The starting design was a nanobody modelled against a largely helical face of a DUF3052 domain-containing protein from Bacteroidota. All structures and binding outcomes here came from computational prediction, and none was measured in an experiment.

Target: MQETIKKFKFKDKGIVLNAPDSLEDKFVELGFETSLHKEDKSKNTLVFINNQKEYLDFLTNSLERIEDDSVLWFGYPKGTSKIKTDINRDTIRTTGEEFGITTVTAVSINETWSALRFRPIDKVGKR

Starting nanobody: QVQLVESGGGMVQPGGSLRLSCAASGFEIEEYPMSWVRRAPGKGPEWVSTITSTGGLTSYADSVKGRFTISRDNAKNTLYLQMNSLKPEDTALYYCARRFRVWSGSALVHWGQGTQVTVSS

Folding the sequences together gives this model.
């Protein structure tokens, strides 16, 4: 788990949201918080999303609670996983772009989960 | 000049239905995700629903899920909220909002008057 977390390039201890039960305790043991603060924007954030509904809900209601151009990752089920879902790398990118963010890199969390890092569209060239 | 004008509010008894409309001018709604937000008496704004630019995905607050349906007619440049099985708790001033495609992520709430929905016996 620690080697995987280094790949996220978090600048400090972070917030992990909606983690699978099998992973949440591991993040908490490593000092992650599991909820957003009302008063302060999050600067190191990993959000697990199971489907487009969870993703759209986050983009709509929570993205403004994330510090602009901070370290933001969305964890999602791999296409090879047994989790039935309506999201993939492409739909996560295209839906995020409606809200002004786009993908810059990917990492594998484990056999079930991948993560995509996002930045503001205006900070990323069209590559 | 961006304008959003809400209409279709009114008084209705519990269990009733209303359809709200939001007429947009100064921009094409097909280019943006759109939201409905409501403000109950004495309370701050509460997000109700969001629809993507194509209408392919929608999301709802738990308090309205299964009762409210957001939709859009891009040809008429109009956003809708169909509200069924209305409850007294749904009493509020309802606004539509255009969301900007930026991370710093302020939803634009229409600054007009909104449309009042009142649900009472």
């Amino acid at each position: 788990m620690q080697e995987t977390i280094k790949k996220f390039k978090f600048k400090d201890k972070g917030i992990v949201l909606n983690a699978p039960d099998s992973l949440e305790d591991k993040f908490v043991e490593l000092g992650f918080e599991t909820s957003l603060h009302k008063e302060d924007k999050s600067k190191n954030t990993l959000v697990f999303i199971n489907n487009q509904k969870e993703y759209l809900d986050f983009l709509t209601n929570s993205l403004e609670r994330i510090e602009d151009d901070s370290v933001l990752w969305f964890g999602y089920p791999k296409g090879t996983s047994k989790i039935k879902t309506d999201i993939n790398r492409d739909t996560i990118r295209t839906t995020g772009e409606e809200f002004g963010i786009t993908t810059v890199t990917a990492v594998s969390i484990n056999e079930t989960w991948s993560a995509l890092r996002f930045r503001p569209i205006d900070k990323v060239g069209k590559r | 000049q961006v304008q959003l004008v809400e209409s279709g509010g009114g008084m209705v008894q519990p269990g009733g239905s209303l359809r709200l409309s939001c007429a947009a001018s100064g921009f094409e709604i097909e280019e943006y995700p759109m939201s409905w937000v409501r403000r109950a008496p004495g309370k701050g704004p509460e997000w109700v629903s969001t629809i993507t630019s194509t209408g392919g995905l929608t999301s709802y607050a738990d308090s309205v899920k299964g009762r409210f349906t957001i939709s859009r007619d891009n040809a008429k440049n109009t956003l809708y909220l169909q509200m069924n099985s209305l409850k007294p708790e749904d009493t509020a001033l309802y606004y539509c909002a255009r969301r900007f495609r930026v991370w710093s992520g302020s939803a634009l709430v229409h600054w007009g008057q909104g449309t009042q929905v009142t649900v009472s016996s």

With each chain numbered sequentially, not by an antibody scheme, the binder's CDR1 and CDR2 met target Glu98, while CDR2 and framework Trp47 lay along the target helix from Gln52 to Asn61. In CDR3, Arg99 hydrogen-bonded to the backbone of target Thr60, and Trp103 sat among target residues including Leu63, Ile66 and Pro120. Each candidate was compared with the reference, the best design up to that point.

The first candidate combined S53P and G55L in CDR2. Ser53 had hydrogen-bonded to target Glu98, and Gly55 had made no lasting contact. Computed against the reference, the pair was positive for binding and was kept. Pro53 rested against target Glu98, while Leu55 packed against target Thr94 and Glu98 and bonded to the latter through its backbone. Binder Thr52 also gained a hydrogen bond to that glutamate. Enclosing it more fully probably helped, though neither change could be credited alone.

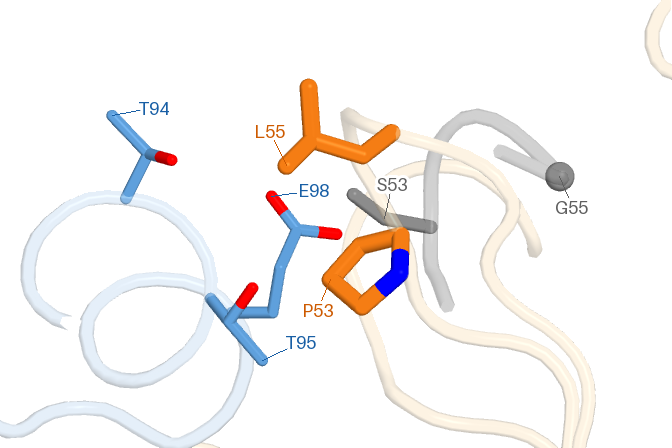
S53P and G55L beside target Thr94, Thr95 and Glu98, with the old binder laid onto the new pose, old side chains gray, new ones orange and target residues blue. In every panel, a dashed line is a polar contact in that particular model; some don't hold up in repeat predictions, and the text doesn't count them.

L55N replaced the leucine lying against target Thr94 and Glu98 with a polar amide. The variant's predicted binding underperformed the reference. Asn55 added a hydrogen bond to target Glu98 but left Thr94, and binder Leu57 lost target Thr95. Nonpolar packing seemed worth more here than an extra hydrogen bond, which must compete with water.

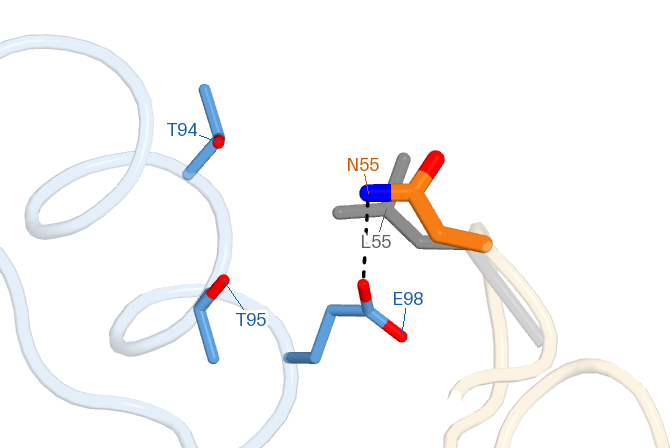
L55N near target Thr94, Thr95 and Glu98.

P33L changed a CDR1 proline that only grazed target Glu98. Put simply, the binder was predicted to stick more tightly, and Leu33 joined the reference. It packed against target Phe99, while binder Ser59 gained a hydrogen bond to target Thr60 and binder Arg101 met target Glu98 and Gly100. Leucine's longer nonpolar reach plausibly suited the aromatic ring.

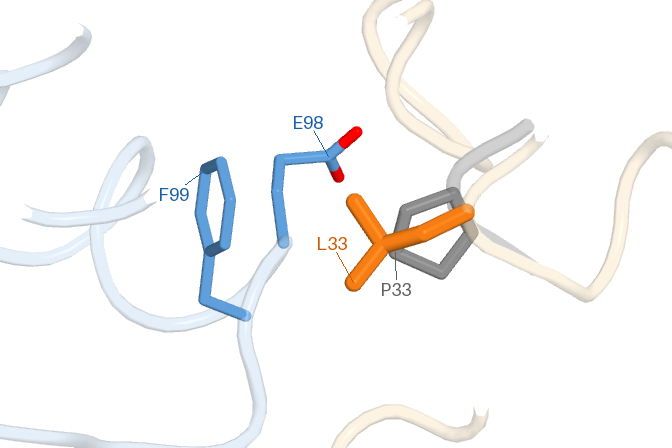
P33L near target Glu98 and Phe99.

The next candidate paired L33Y with T52N. Both old residues had touched target Phe99, and Thr52, in CDR2, had also hydrogen-bonded to target Glu98. The computed effect was strongly negative for binding. The nanobody could no longer be placed reliably, so no new contacts could be read. Crowding by tyrosine or loss of the threonine's bond were both possible causes.

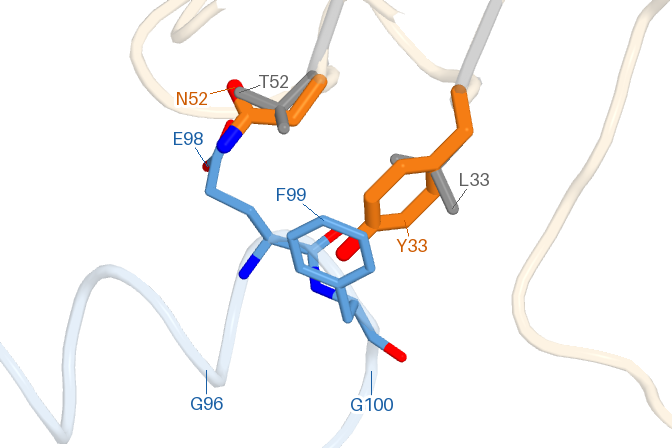
L33Y and T52N, laid onto the earlier design's pose, near target Glu98, Phe99 and Gly100.

F100L altered a CDR3 phenylalanine that had no stable contact with the target. In predicted binding the variant outperformed the reference, and it was carried forward. Leu100 made no stable contact either, but binder Thr50 now touched target Thr60, and binder Arg99 bonded to the backbone of target Leu59. Binder Trp103 gave up a bond to the backbone of target Glu67. The benefit was presumably indirect, through how the loop settled.

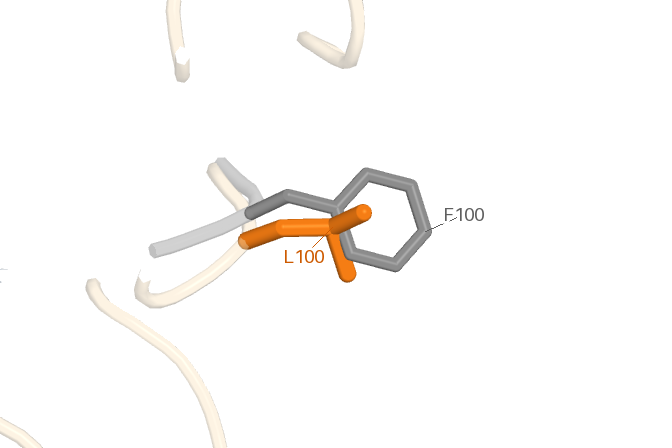
F100L, with no target residue close enough to be drawn.

W103Y exchanged one aromatic residue for another in CDR3. The tryptophan had contacted target Leu63, Ile66 through Asp69, Leu72, Ile101, Arg119 and Pro120, and had hydrogen-bonded to the Ile66 backbone. The change left the binder with a weaker predicted hold. Tyr103 retained only target Leu63, Asp68 and Pro120, without that bond. A single ring apparently could not fill the space that the indole had occupied.

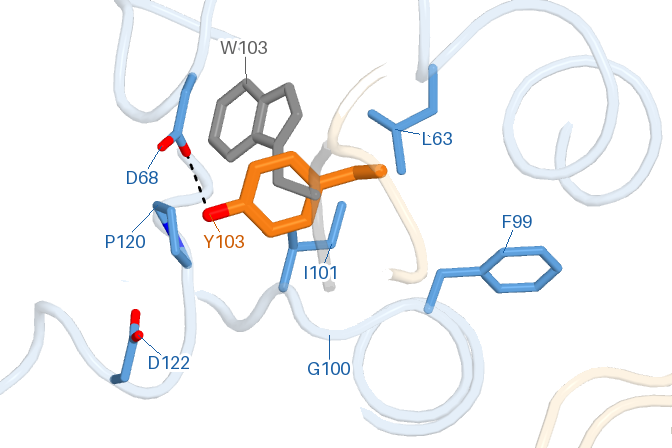
W103Y among target residues including Leu63, Asp68, Ile101 and Pro120.

R101Y replaced the CDR3 arginine that lay against target Glu98 and Phe99. Computed against the reference, it was negative for binding. Tyr101 touched target Phe99 and Gly100 but not Glu98, and the binder's Thr50 and Arg99 lost their links to target Thr60 and Leu59, respectively. A flexible, positive side chain probably suited this acidic neighborhood better.

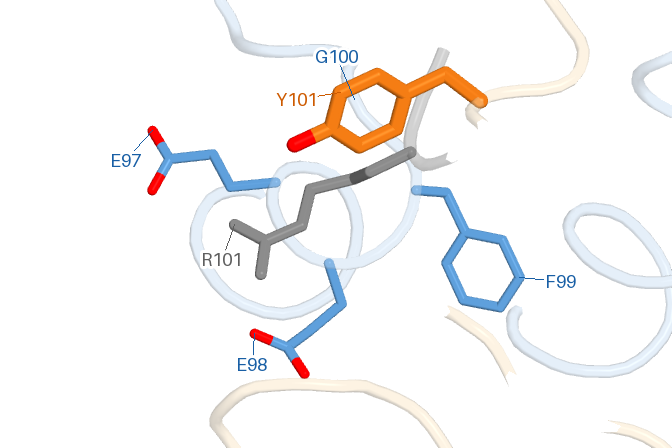
R101Y near target Glu97, Glu98, Phe99 and Gly100.

R101D changed the same arginine, together with T54S in CDR2, where the threonine's backbone had bonded to target Glu98. This variant's modelled binding fell far below the reference. Ser54 preserved the bond, whereas Asp101 only brushed target Phe99 and Gly100. New packing of binder Val102 against target Leu63 and Glu64 did not compensate. Placing an acid near the target's glutamates was the likelier culprit, although it was not tested alone.

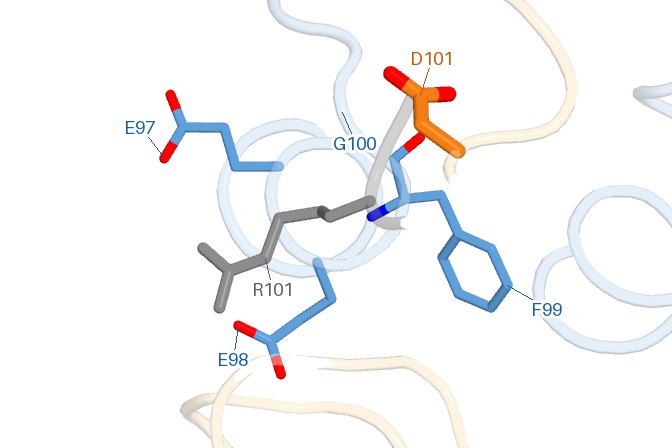
R101D near target Glu97, Glu98, Phe99 and Gly100.

P53N and V102H came together. Binder Pro53 had rested on target Glu98, and binder Val102 had lightly touched target Phe99 and Gly100. In short, the binder was expected to stick much less tightly. Asn53 made a backbone hydrogen bond to target Glu98 and His102 bonded to target Asp122, but the proline's packing disappeared, as did that of binder Thr50. The new polar bonds seemingly did not repay those losses, and the blame could not be divided.

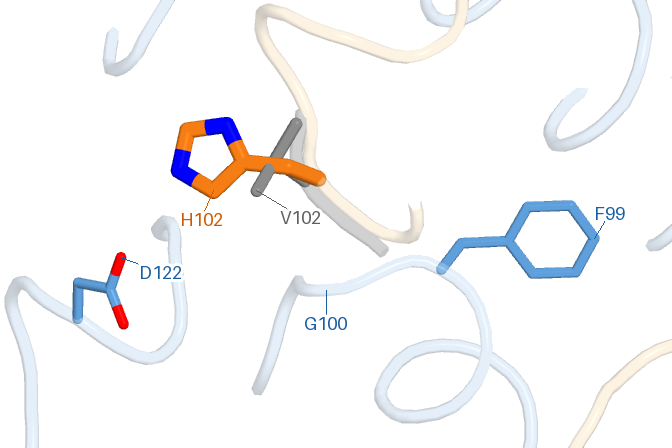
V102H near target Phe99, Gly100 and Asp122.

Within CDR3, R101L and S104R replaced the arginine on target Glu98 and Phe99 and the serine on target Asp68. The computed result was negative for binding. Leu101 kept only target Phe99. Arg104 formed salt bridges with target Asp68 and Asp122 but also approached the positive target Lys123. That repulsion, or the loss of binder Arg101, may have outweighed the bridges.

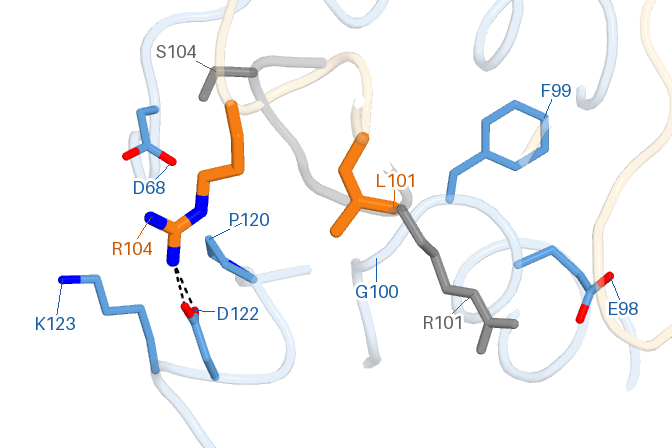
R101L and S104R near target Asp68, Glu98, Phe99, Asp122 and Lys123.

S59G removed a CDR2 side chain that was only marginally in contact with target Asp57 and Thr60. The variant's predicted binding underperformed the reference by a wide margin. Gly59 skimmed target Leu56, and binder Thr50 lost target Thr60. These small shifts did not explain so large a drop, though glycine may have loosened the local backbone.

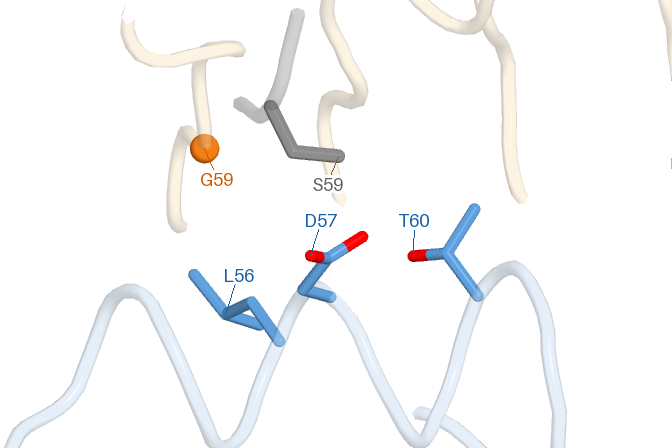
S59G near target Leu56, Asp57 and Thr60.

L33R put a charged residue in place of the leucine lying against target Phe99. Put simply, the predicted grip became far weaker. No dependable binding arrangement emerged. Arginine was probably too long and too polar for a spot that accommodated leucine.

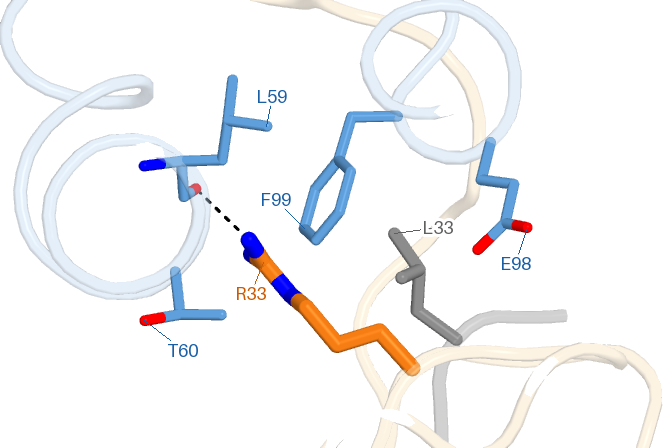
L33R near target Leu59, Thr60, Glu98 and Phe99.

V102L and W103E changed the valine that grazed target Phe99 and Gly100 and the tryptophan nestled between target Leu63 and Pro120. Against the reference, the pair was computed to be negative for binding. Leu102 packed against target Leu63 and Ile101 and made a backbone-to-backbone hydrogen bond with target Phe99. Glu103, however, lost the tryptophan's contacts and sat near the similarly charged target Asp122. The leucine may have offset part of that loss, but neither change was isolated.

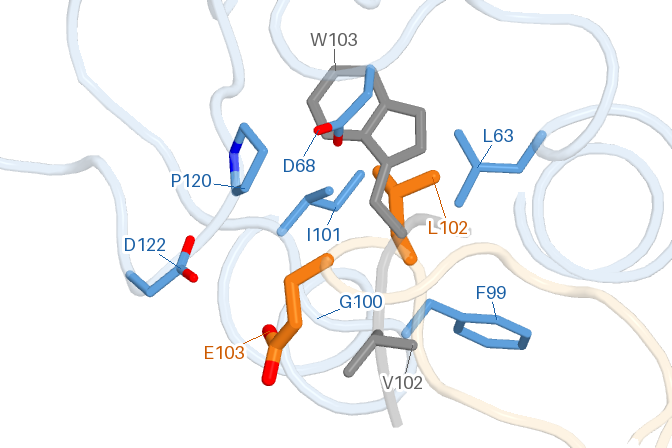
V102L and W103E near target Leu63, Phe99, Ile101 and Asp122, with the old binder laid onto the new pose.

L55N was tried again, now with binder Leu33 and Leu100 present and Leu55 still against target Thr94 and Glu98. Its modelled binding fell short of the reference. As before, Asn55 traded packing on target Thr94 for another hydrogen bond to target Glu98, suggesting that the preference for leucine held in both backgrounds.

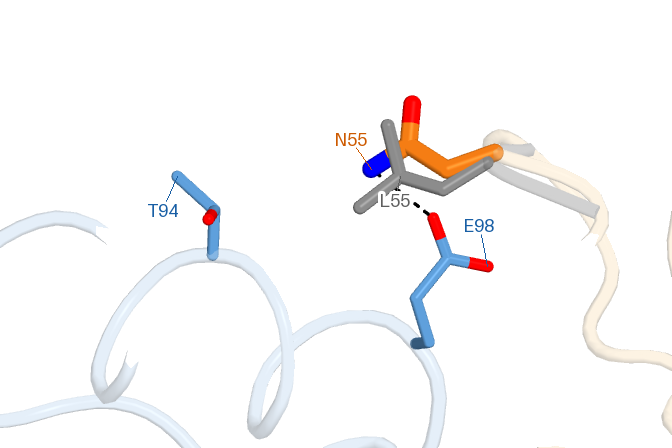
L55N near target Thr94 and Glu98.

T50I and T52F enlarged two CDR2 threonines. Thr50 had touched target Thr60, while Thr52 had packed against target Glu98 and Phe99 and hydrogen-bonded to the glutamate. Together they made the binder stick far less tightly in the prediction. Its position on the target became uncertain. Added bulk and the loss of a bonding hydroxyl were plausible reasons, but the two changes could not be separated.

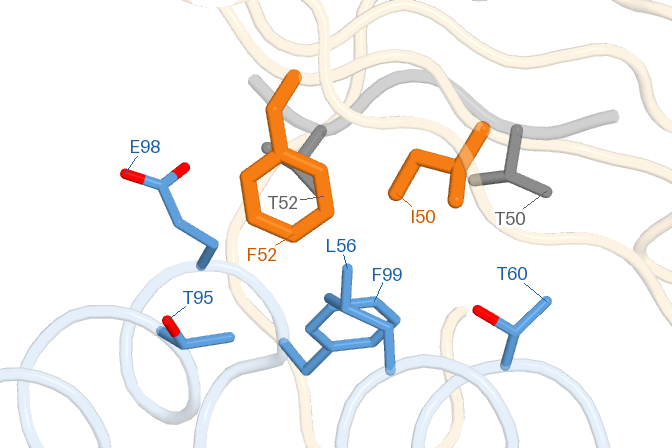
T50I and T52F near target Leu56, Thr60, Thr95, Glu98 and Phe99.

The best design overall carried S53P, G55L, P33L and F100L. Its predicted binding was far better than that of the starting design, and its interface was modelled with confidence.

Final nanobody: QVQLVESGGGMVQPGGSLRLSCAASGFEIEEYLMSWVRRAPGKGPEWVSTITPTLGLTSYADSVKGRFTISRDNAKNTLYLQMNSLKPEDTALYYCARRLRVWSGSALVHWGQGTQVTVSS

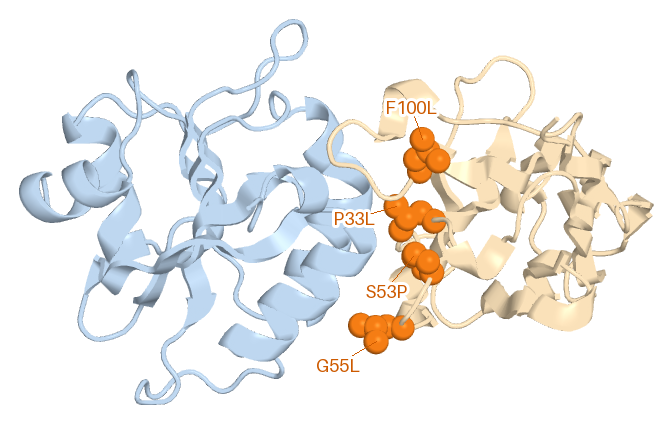
The whole final complex, with the target pale blue, the binder pale orange and side chains that differ from the start as orange spheres.

The predictions favored a binder that covered two neighboring parts of this target. The pocket lined by target Leu63, Ile66, Leu72, Ile101 and Pro120 preferred tryptophan at binder position 103, a broad ring able to donate a hydrogen bond. Around target Thr94, Glu98 and Phe99, the favored binder offered medium-sized nonpolar leucines at 33 and 55 and a long, positive arginine at 101. Its Thr52 and Pro53 completed that patch, although neither was tested alone. The binder's Trp47, Thr50 and Arg99 held the helix around target Thr60, while serine at binder position 59 and leucine at 100 were preferred despite little or no direct contact.

On the binder, the predictions argued against arginine at 33, asparagine at 55, glycine at 59 and tyrosine at 101 or 103. Paired changes also cautioned against acids at 101 or 103 and extra bulk at 50 and 52. Added hydrogen bonds and salt bridges were generally not favored when existing packing was given up along the way.